The target is a PspA/IM30 family protein from Oxynema.

Target sequence: MGLGDRISRLVRSNLNDWQNQKTDPQTEVDATLAELQSSVNRALEARRQLEGDLQEARGRGDRLQQAAKRALQQGDEPEARRILLEKRTYTQQAIALQTQLDRLAPTVERLQQQLARLEYQRSILHGSATAAQMDLTLEELKNNVAQIDAELEWLRSQL

Starting minibinder sequence: SMSPFELLIAQIIVLAIVISLATGGDTEDIKEAVEALEELLSSSDSPAAKEMLRMLEKAEKSIDFFKDIEKVQDKQERILNREVRKSQ

In silico complex, binder last:
């Protein structure tokens, strides 16, 4: 089930609540938050893969650096040059991977934080909230709107 | 005015769009739901509903714009992957 299908059901269930209260929109909210968490978890996995790939590329570069040093100590400059040319490939790969990771890691962390905030707001609204607690919750939700708007503007600026 | 629960739902939808854009997901499926939510918010005079409507309109434009940029980035990524594979 895709996020689009989840969101469509959430909107339809909420329309029924606002008009005739025939559906359980809280179940659809929970299902949607779970699907969002699944999507963030896939991004966290992609982050872990990039971190592993980066460490592998750096490790290969380090091993080639040591091999080139040994070739120079043996007086074999043509071999050392060949090894350093191969090392340059992994150095460029590591730079590209670091660039991808520098963009991905903060974005995924921010998304996880926003999702956790919405899950917390959901738990407060589900409980026995007083009018004062609901007023404080509403103010936090309005602040979250501003933060989400900033995330959209940030994503747009990265394109 | 919008209840806190309705505001929560609108925020979840906006975050879903942001997550879809950030993870390279397909946002086509949520466009129908966004249009329905915009219709509902348009019937409300509350400042919160107007703010959410503005954010949803921006998200719709971002979906279309981001999909075009995503295609360019996918092409660039495929080119990079071919160059890395060739150098191995």
């Amino acid at each position: 089930m895709g996020l689009g299908d989840r969101i469509s059901r959430l909107v339809r269930s909420n329309l029924n609540d606002w008009q005739n209260q025939k559906t359980d929109p809280q179940t659809e909210v929970d299902a949607t938050l779970a699907e969002l968490q699944s999507s963030v978890n896939r991004a966290l996995e992609a982050r872990r893969q990039l971190e592993g790939d980066l460490q592998e590329a750096r490790g290969r570069g380090d091993r080639l650096q040591q091999a080139a040093k040994r070739a120079l100590q043996q007086g074999d400059e043509p071999e050392a040059r060949r090894i350093l040319l191969e090392k340059r490939t992994y150095t460029q790969q590591a730079i590209a991977l670091q660039t991808q990771l520098d963009r991905l890691a903060p974005t995924v962390e921010r998304l996880q934080q926003q999702l956790a905030r919405l899950e917390y707001q959901r738990s407060i609204l589900h409980g026995s909230a007083t009018a004062a607690q609901m007023d404080l919750t509403l103010e936090e939700l309005k602040n979250n709107v501003a933060q989400i708007d900033a995330e959209l503007e940030w994503l747009r600026s990265q394109l | 005015s919008m209840s806190p629960f309705e505001l929560l739902i609108a925020q979840i939808i906006v975050l879903a769009i942001v997550i879809s854009l950030a993870t390279g997901g397909d946002t086509e499926d949520i466009k129908e739901a966004v249009e329905a939510l915009e219709e509902l918010l348009s019937s409300s005079d509350s400042p919160a509903a107007k703010e959410m409507l503005r954010m949803l309109e921006k998200a719709e434009k971002s979906i279309d714009f981001f999909k075009d940029i995503e295609k360019v980035q996918d092409k660039q990524e495929r080119i990079l992957n071919r160059e890395v594979r060739k150098s191995q």

All structures and binding effects here are computed, so however plausible they seem, they remain unmeasured predictions.

Trial 1. Would you expect Glu6Met + Asp68Glu + Gln76Arg + Ser87Lys to destabilise the binder–target complex?

Prediction: No, the complex is likely stabilised, and all four swaps carry forward. In the binder's third helix, Arg76 gains a contact with target Leu159. In the first, Met6 gives up the contact Glu6 had with target Trp18. Glu68 and Lys87 make no lasting contact. The binder also shifts, bringing its Leu7 against target Met134 and Thr137. No single swap can take the credit.

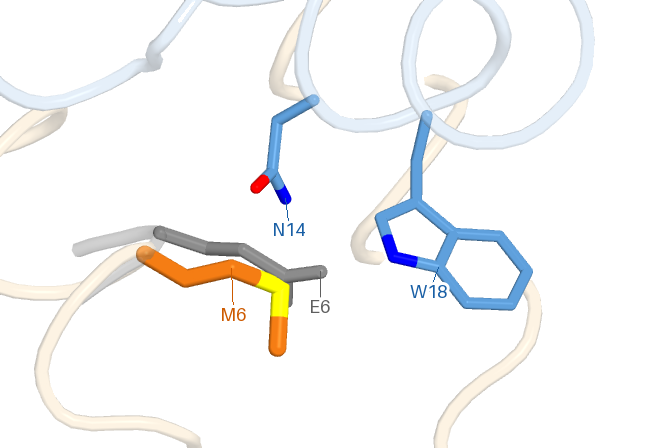
Glu6Met near target Asn14 and Trp18, with the old side chain gray, the new one orange and target residues blue. The close-ups each come from a single predicted structure, whose polar contacts are dashed; the text counts only contacts that most of the models share.

Trial 2. Would Glu32Asn + Lys58Leu bind more weakly than the best design so far, or more strongly?

Prediction: Much more weakly, most likely, with no reliable placement on the target. Asn32 removes a negative charge near target Asp5, which looks helpful, but leucine cannot keep Lys58's salt bridge to target Asp149. That loss may outweigh any relief.

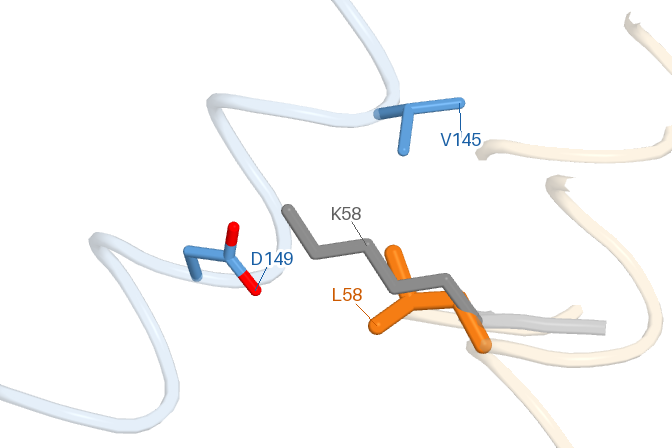
Lys58Leu, overlaid on the earlier pose, with target Val145 and Asp149.

Trial 3. Where does Val18Ser stand relative to the best design so far?

Prediction: Far ahead in expected binding, and the swap is kept. Val18, in the first helix, rests against target Leu111 and Gln147, whereas serine only grazes Leu111, Gln114 and Ile148. Elsewhere, binder Leu15 reaches target Leu115, Glu51 meets target Leu138, and Ser62 hydrogen-bonds to target Asp149. The smaller side chain may let the helices settle more snugly.

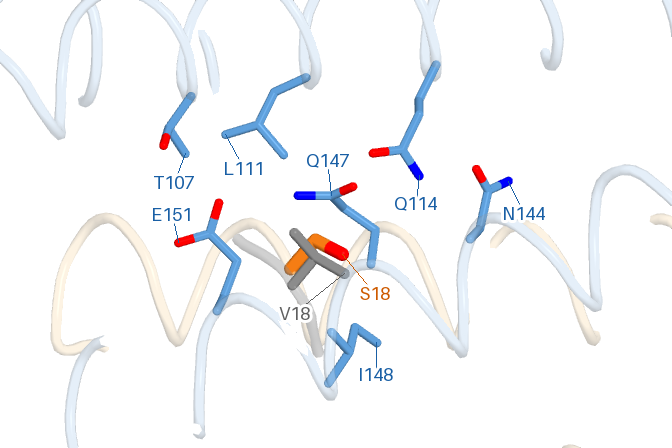
Val18Ser among target Leu111, Gln114, Gln147 and Ile148.

Trial 4. Does Val72Ile outperform the best design so far at binding?

Prediction: No, they are expected to perform alike, so Val72 stays. Both side chains lie against target Leu159, at the end of the target chain. The extra carbon seems to add little, even though binder Gln11 gains a hydrogen bond to target Gln121.

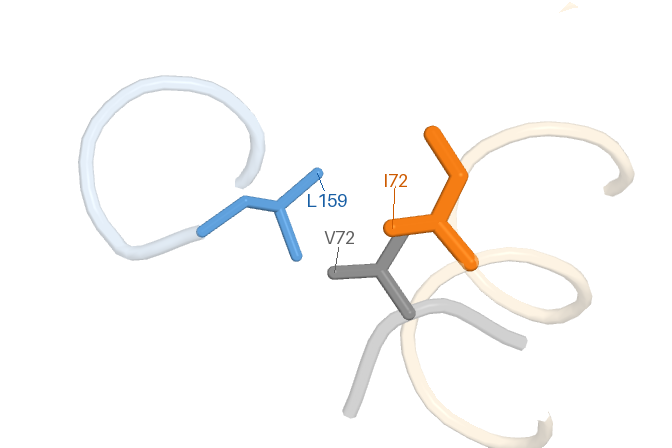
Val72Ile beside target Leu159.

Trial 5. Would you expect Ile13Tyr + Asp29Gln + Ser62Trp + Ile69Trp to destabilise the complex?

Prediction: Yes, probably severely, and no dependable pose emerges. Ile13 contacts target Ile7, Ser62 hydrogen-bonds to target Asp149, and Ile69 lies against target Leu155, Arg156 and Leu159. Large aromatic rings may crowd these sites, whatever Gln29 gains by removing a like charge near target Asp5.

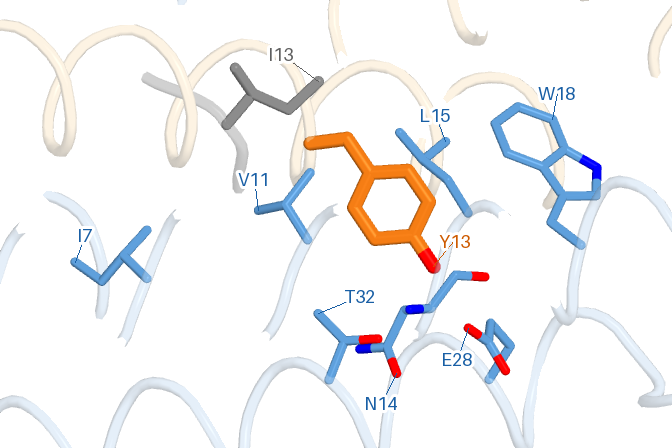
Ile13Tyr with target Ile7, Val11 and Trp18.

Trial 6. Would Met6Ile + Ile12Asn + Asp29Arg + Met55Asp bind more weakly or more strongly than the best design so far?

Prediction: Far more weakly, most likely, with the binding pose uncertain. Ile12 sits among target Ile7, Leu33, Leu36 and Leu118, while Met55 covers target Leu141, Lys142 and Val145. Making both polar probably sacrifices hydrophobic packing. Arg29 could complement target Asp5, and Met6 has no regular contact to lose, but their effects cannot be separated.

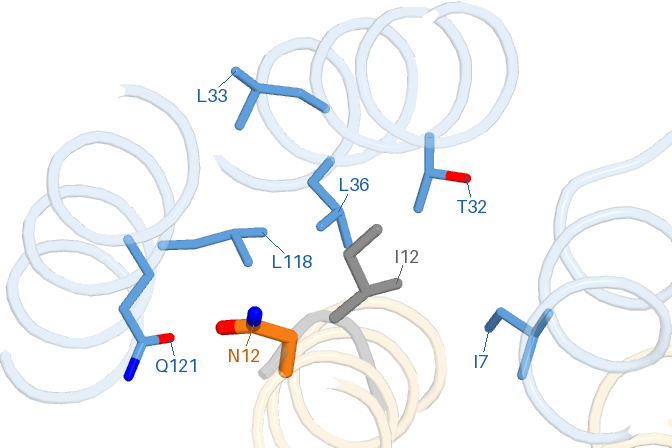
Ile12Asn with target Ile7, Leu33, Leu36 and Leu118.

Trial 7. Where does Ser18Val + Arg76Gln stand against the best design so far?

Prediction: Far behind, with no convincing bound arrangement. Both swaps restore starting residues. Ser18 only brushes the target, as does Arg76 at target Gln158 and Leu159, so lost contacts explain little. Trial 3 makes the returning valine the likelier cause.

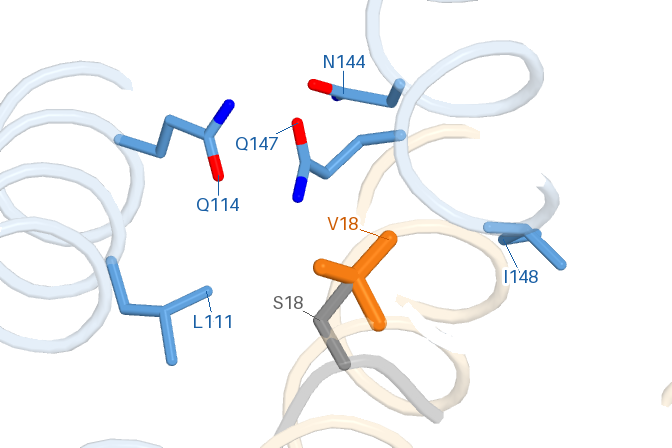
Ser18Val near target Leu111, Gln114 and Ile148.

Trial 8. Does Leu15Phe + Ala33Val + Leu40Ala + Lys58Glu outperform the best design so far?

Prediction: No, it is expected to do far worse and cannot be placed reliably. Phe15 adds bulk among target Leu36, Leu111, Gln114 and Leu115, and Val33 does so against target Ile7 and Ser8. Ala40 shortens a side chain that touches target Leu15. Glu58 puts a like charge where lysine pairs with target Asp149. Any of these could contribute.

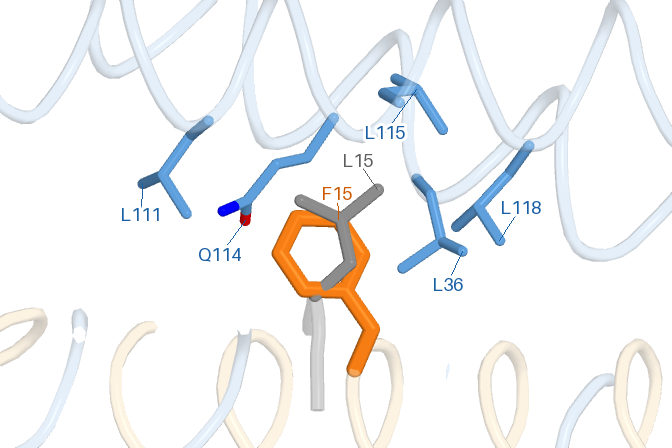
Leu15Phe with target Leu36, Leu111, Leu115 and Leu118.

Trial 9. Would you expect Phe5Gly + Glu57Arg to destabilise the complex?

Prediction: No, it is likely stabilised, and both swaps are adopted. Phe5, near the start of the first helix, leans on target Leu10. Glycine gives that up, but its backbone hydrogen-bonds to target Asp24, as does binder Ser3, while Ile12 now reaches target Leu10. Removing the ring may let the helix tip approach Asp24. Neither residue at 57 holds a target contact, though that swap may still contribute.

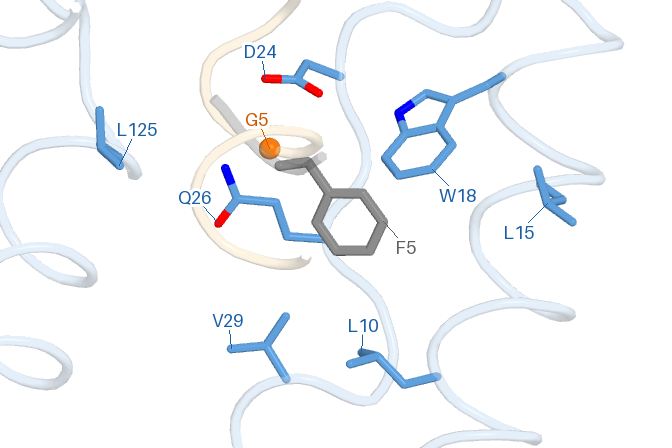
Phe5Gly with target Leu10, Trp18 and Asp24.

Trial 10. Would Met55Lys bind more weakly or more strongly than the best design so far?

Prediction: Much more weakly, most likely. Lysine keeps methionine's contact with target Val145 and reaches Asp149, but loses target Leu141 and Lys142. The binder shifts, and Gly5 loses its hydrogen bond to target Asp24. This largely hydrophobic patch seems poorly suited to a charge, consistent with the Asp55 variant in trial 6.

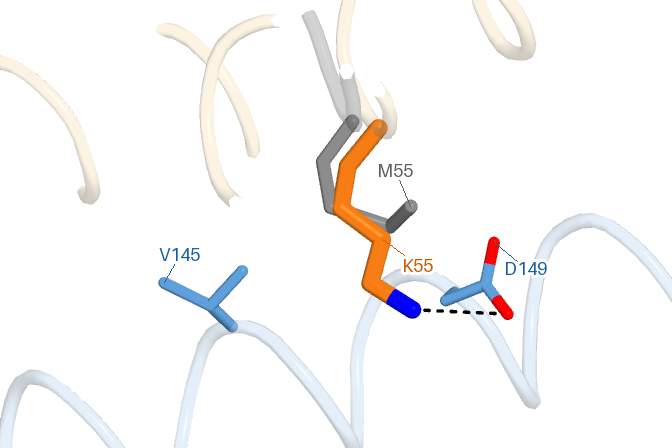
Met55Lys, with the old binder overlaid on the new pose, beside target Val145 and Asp149.

Trial 11. Where does Leu7Glu + Ile9Glu + Gln11Asp + Ser20Ala stand against the best design so far?

Prediction: Far behind, without a trustworthy pose. Leu7 contacts target Met134, Thr137 and Leu138, and Ile9 contacts target Leu10, Asn14 and Trp18. Gln11 hydrogen-bonds to target Gln121, Asn144 and the Thr137 backbone. Burying acids here is probably costly, and aspartate lacks glutamine's reach and donor group. Ser20 only skims target Leu3.

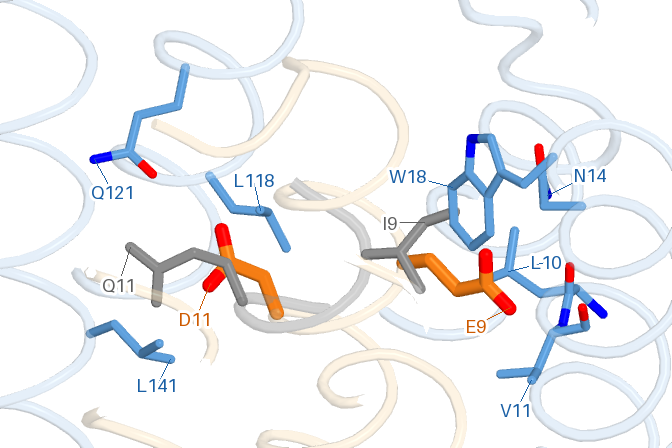
Gln11Asp and Ile9Glu, overlaid on the earlier pose, with target Leu10, Trp18, Gln121 and Leu141.

Trial 12. Does Glu51Asp outperform the best design so far?

Prediction: No, it is expected to underperform. Glu51, in the third helix, lies against target Leu138 and forms a salt bridge with target Lys142. Aspartate holds neither contact. It has the same charge but is one carbon shorter, so reach appears to matter.

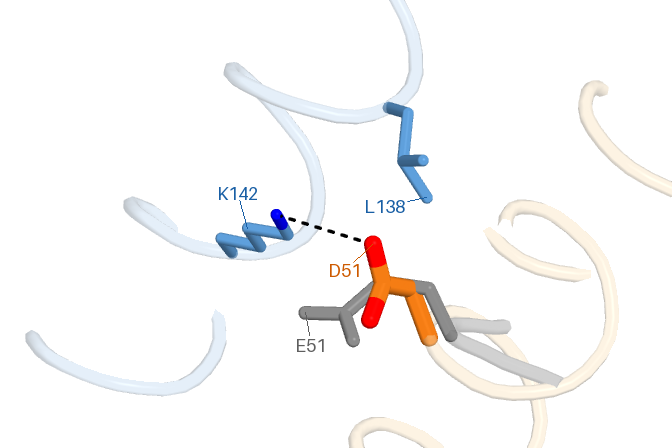
Glu51Asp with target Leu138 and Lys142.

Trial 13. Would you expect Met6Lys + Ser18Ile to destabilise the complex?

Prediction: Yes, likely by a large margin, leaving the pose in doubt. Met6 now rests on target Trp18, and Ser18 on target Ile148. Lysine adds a charge at the first site and isoleucine adds branched bulk at the second. Crowding at binder position 18 would fit the valine results, though Lys6 may share the blame.

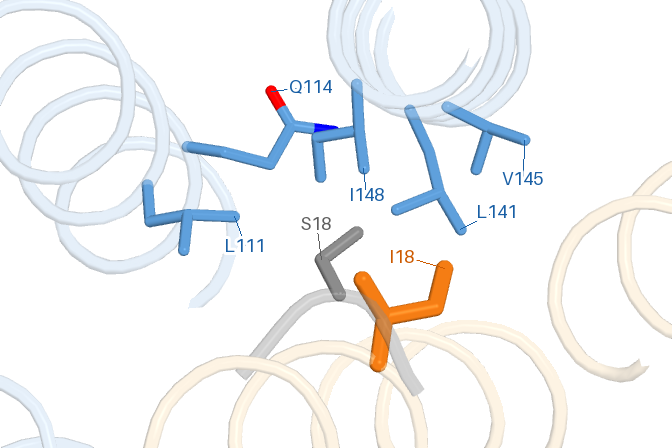
Ser18Ile with target Leu111, Gln114 and Ile148.

Trial 14. Would Gln11Asn + Ile12Trp + Ala16Ile + Ile19Leu bind more weakly or more strongly than the best design so far?

Prediction: Far more weakly, most likely, and no clear pose results. Asn11 may be too short for glutamine's hydrogen bonds. Trp12 could overfill the space among target Leu10, Val29, Leu33 and Leu118, and Ile16 could crowd target Leu3 and Ile7. Leu19 reshapes a side chain nestled among target Leu36, Val40 and Leu111.

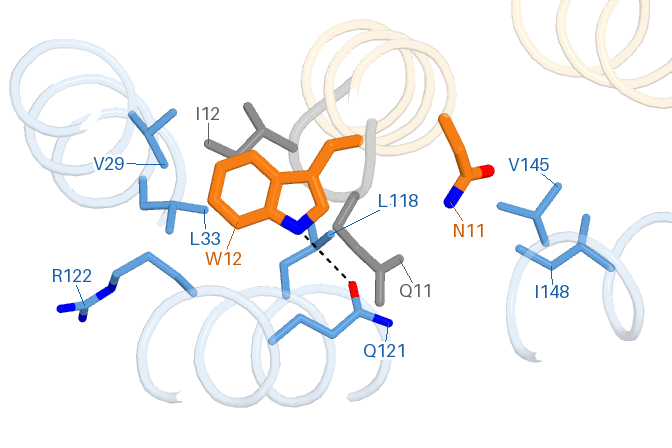
Ile12Trp and Gln11Asn with target Val29, Leu33, Leu118 and Gln121.

Trial 15. Where does Leu8Ala + Ile12Pro + Ala16Met + Asp29Glu stand against the best design so far?

Prediction: Far behind, with no credible placement. Ala8 removes most of a side chain that meets target Val29, Arg122 and Leu125, and proline at 12 probably distorts the first helix. Met16 adds bulk by target Leu3 and Ile7, while Glu29 keeps the like charge near target Asp5.

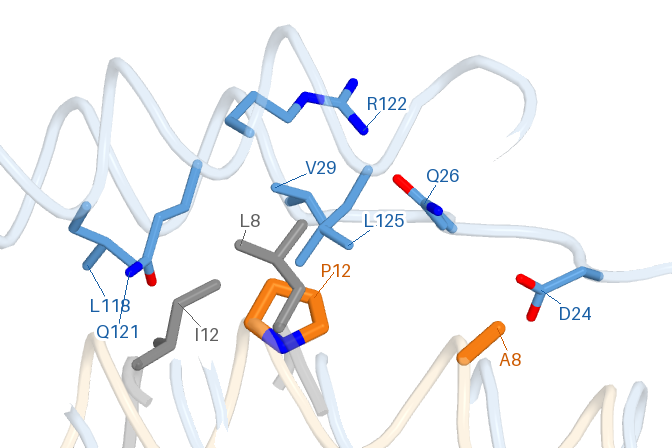
Ile12Pro and Leu8Ala, overlaid on the earlier pose, with target Val29, Leu118, Arg122 and Leu125.

The best design overall comes from trial 9 and carries Phe5Gly + Glu6Met + Val18Ser + Glu57Arg + Asp68Glu + Gln76Arg + Ser87Lys. It is predicted to bind far better than the start, with a confidently modelled interface.

Final sequence: SMSPGMLLIAQIIVLAISISLATGGDTEDIKEAVEALEELLSSSDSPAAKEMLRMLRKAEKSIDFFKEIEKVQDKRERILNREVRKKQ

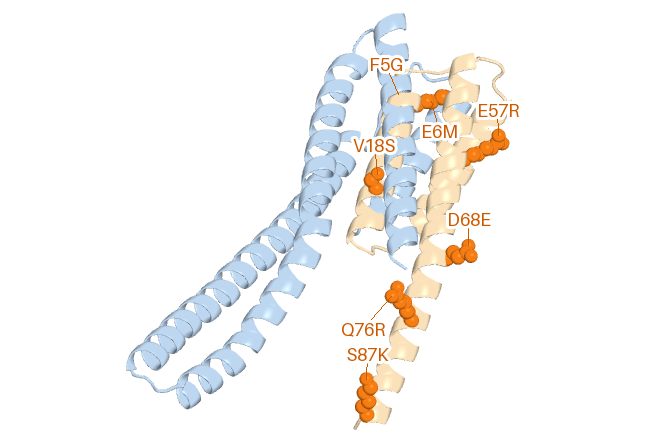
The final complex, with the target pale blue, the binder pale orange and side chains that differ from the start as orange spheres.

For this target, the predictions favor a first helix that lays aliphatic side chains at binder positions 7, 8, 9, 12, 15 and 19 against the target's hydrophobic helical faces, with Gln11 supplying hydrogen bonds. These positions change only in groups, so their individual importance is inferred. Small residues appear to suit 5 and 16, and serine is clearly preferred to valine at 18.

On the third helix, the predictions favor hydrophobic Met55 over target Leu141 and Val145, Glu51 reaching target Lys142, and probably Lys58 and Ser62 facing target Asp149. Valine and isoleucine serve equally at 72. They argue against charges on the hydrophobic face, shortened polar side chains, added bulk in tight sites and proline within the first helix.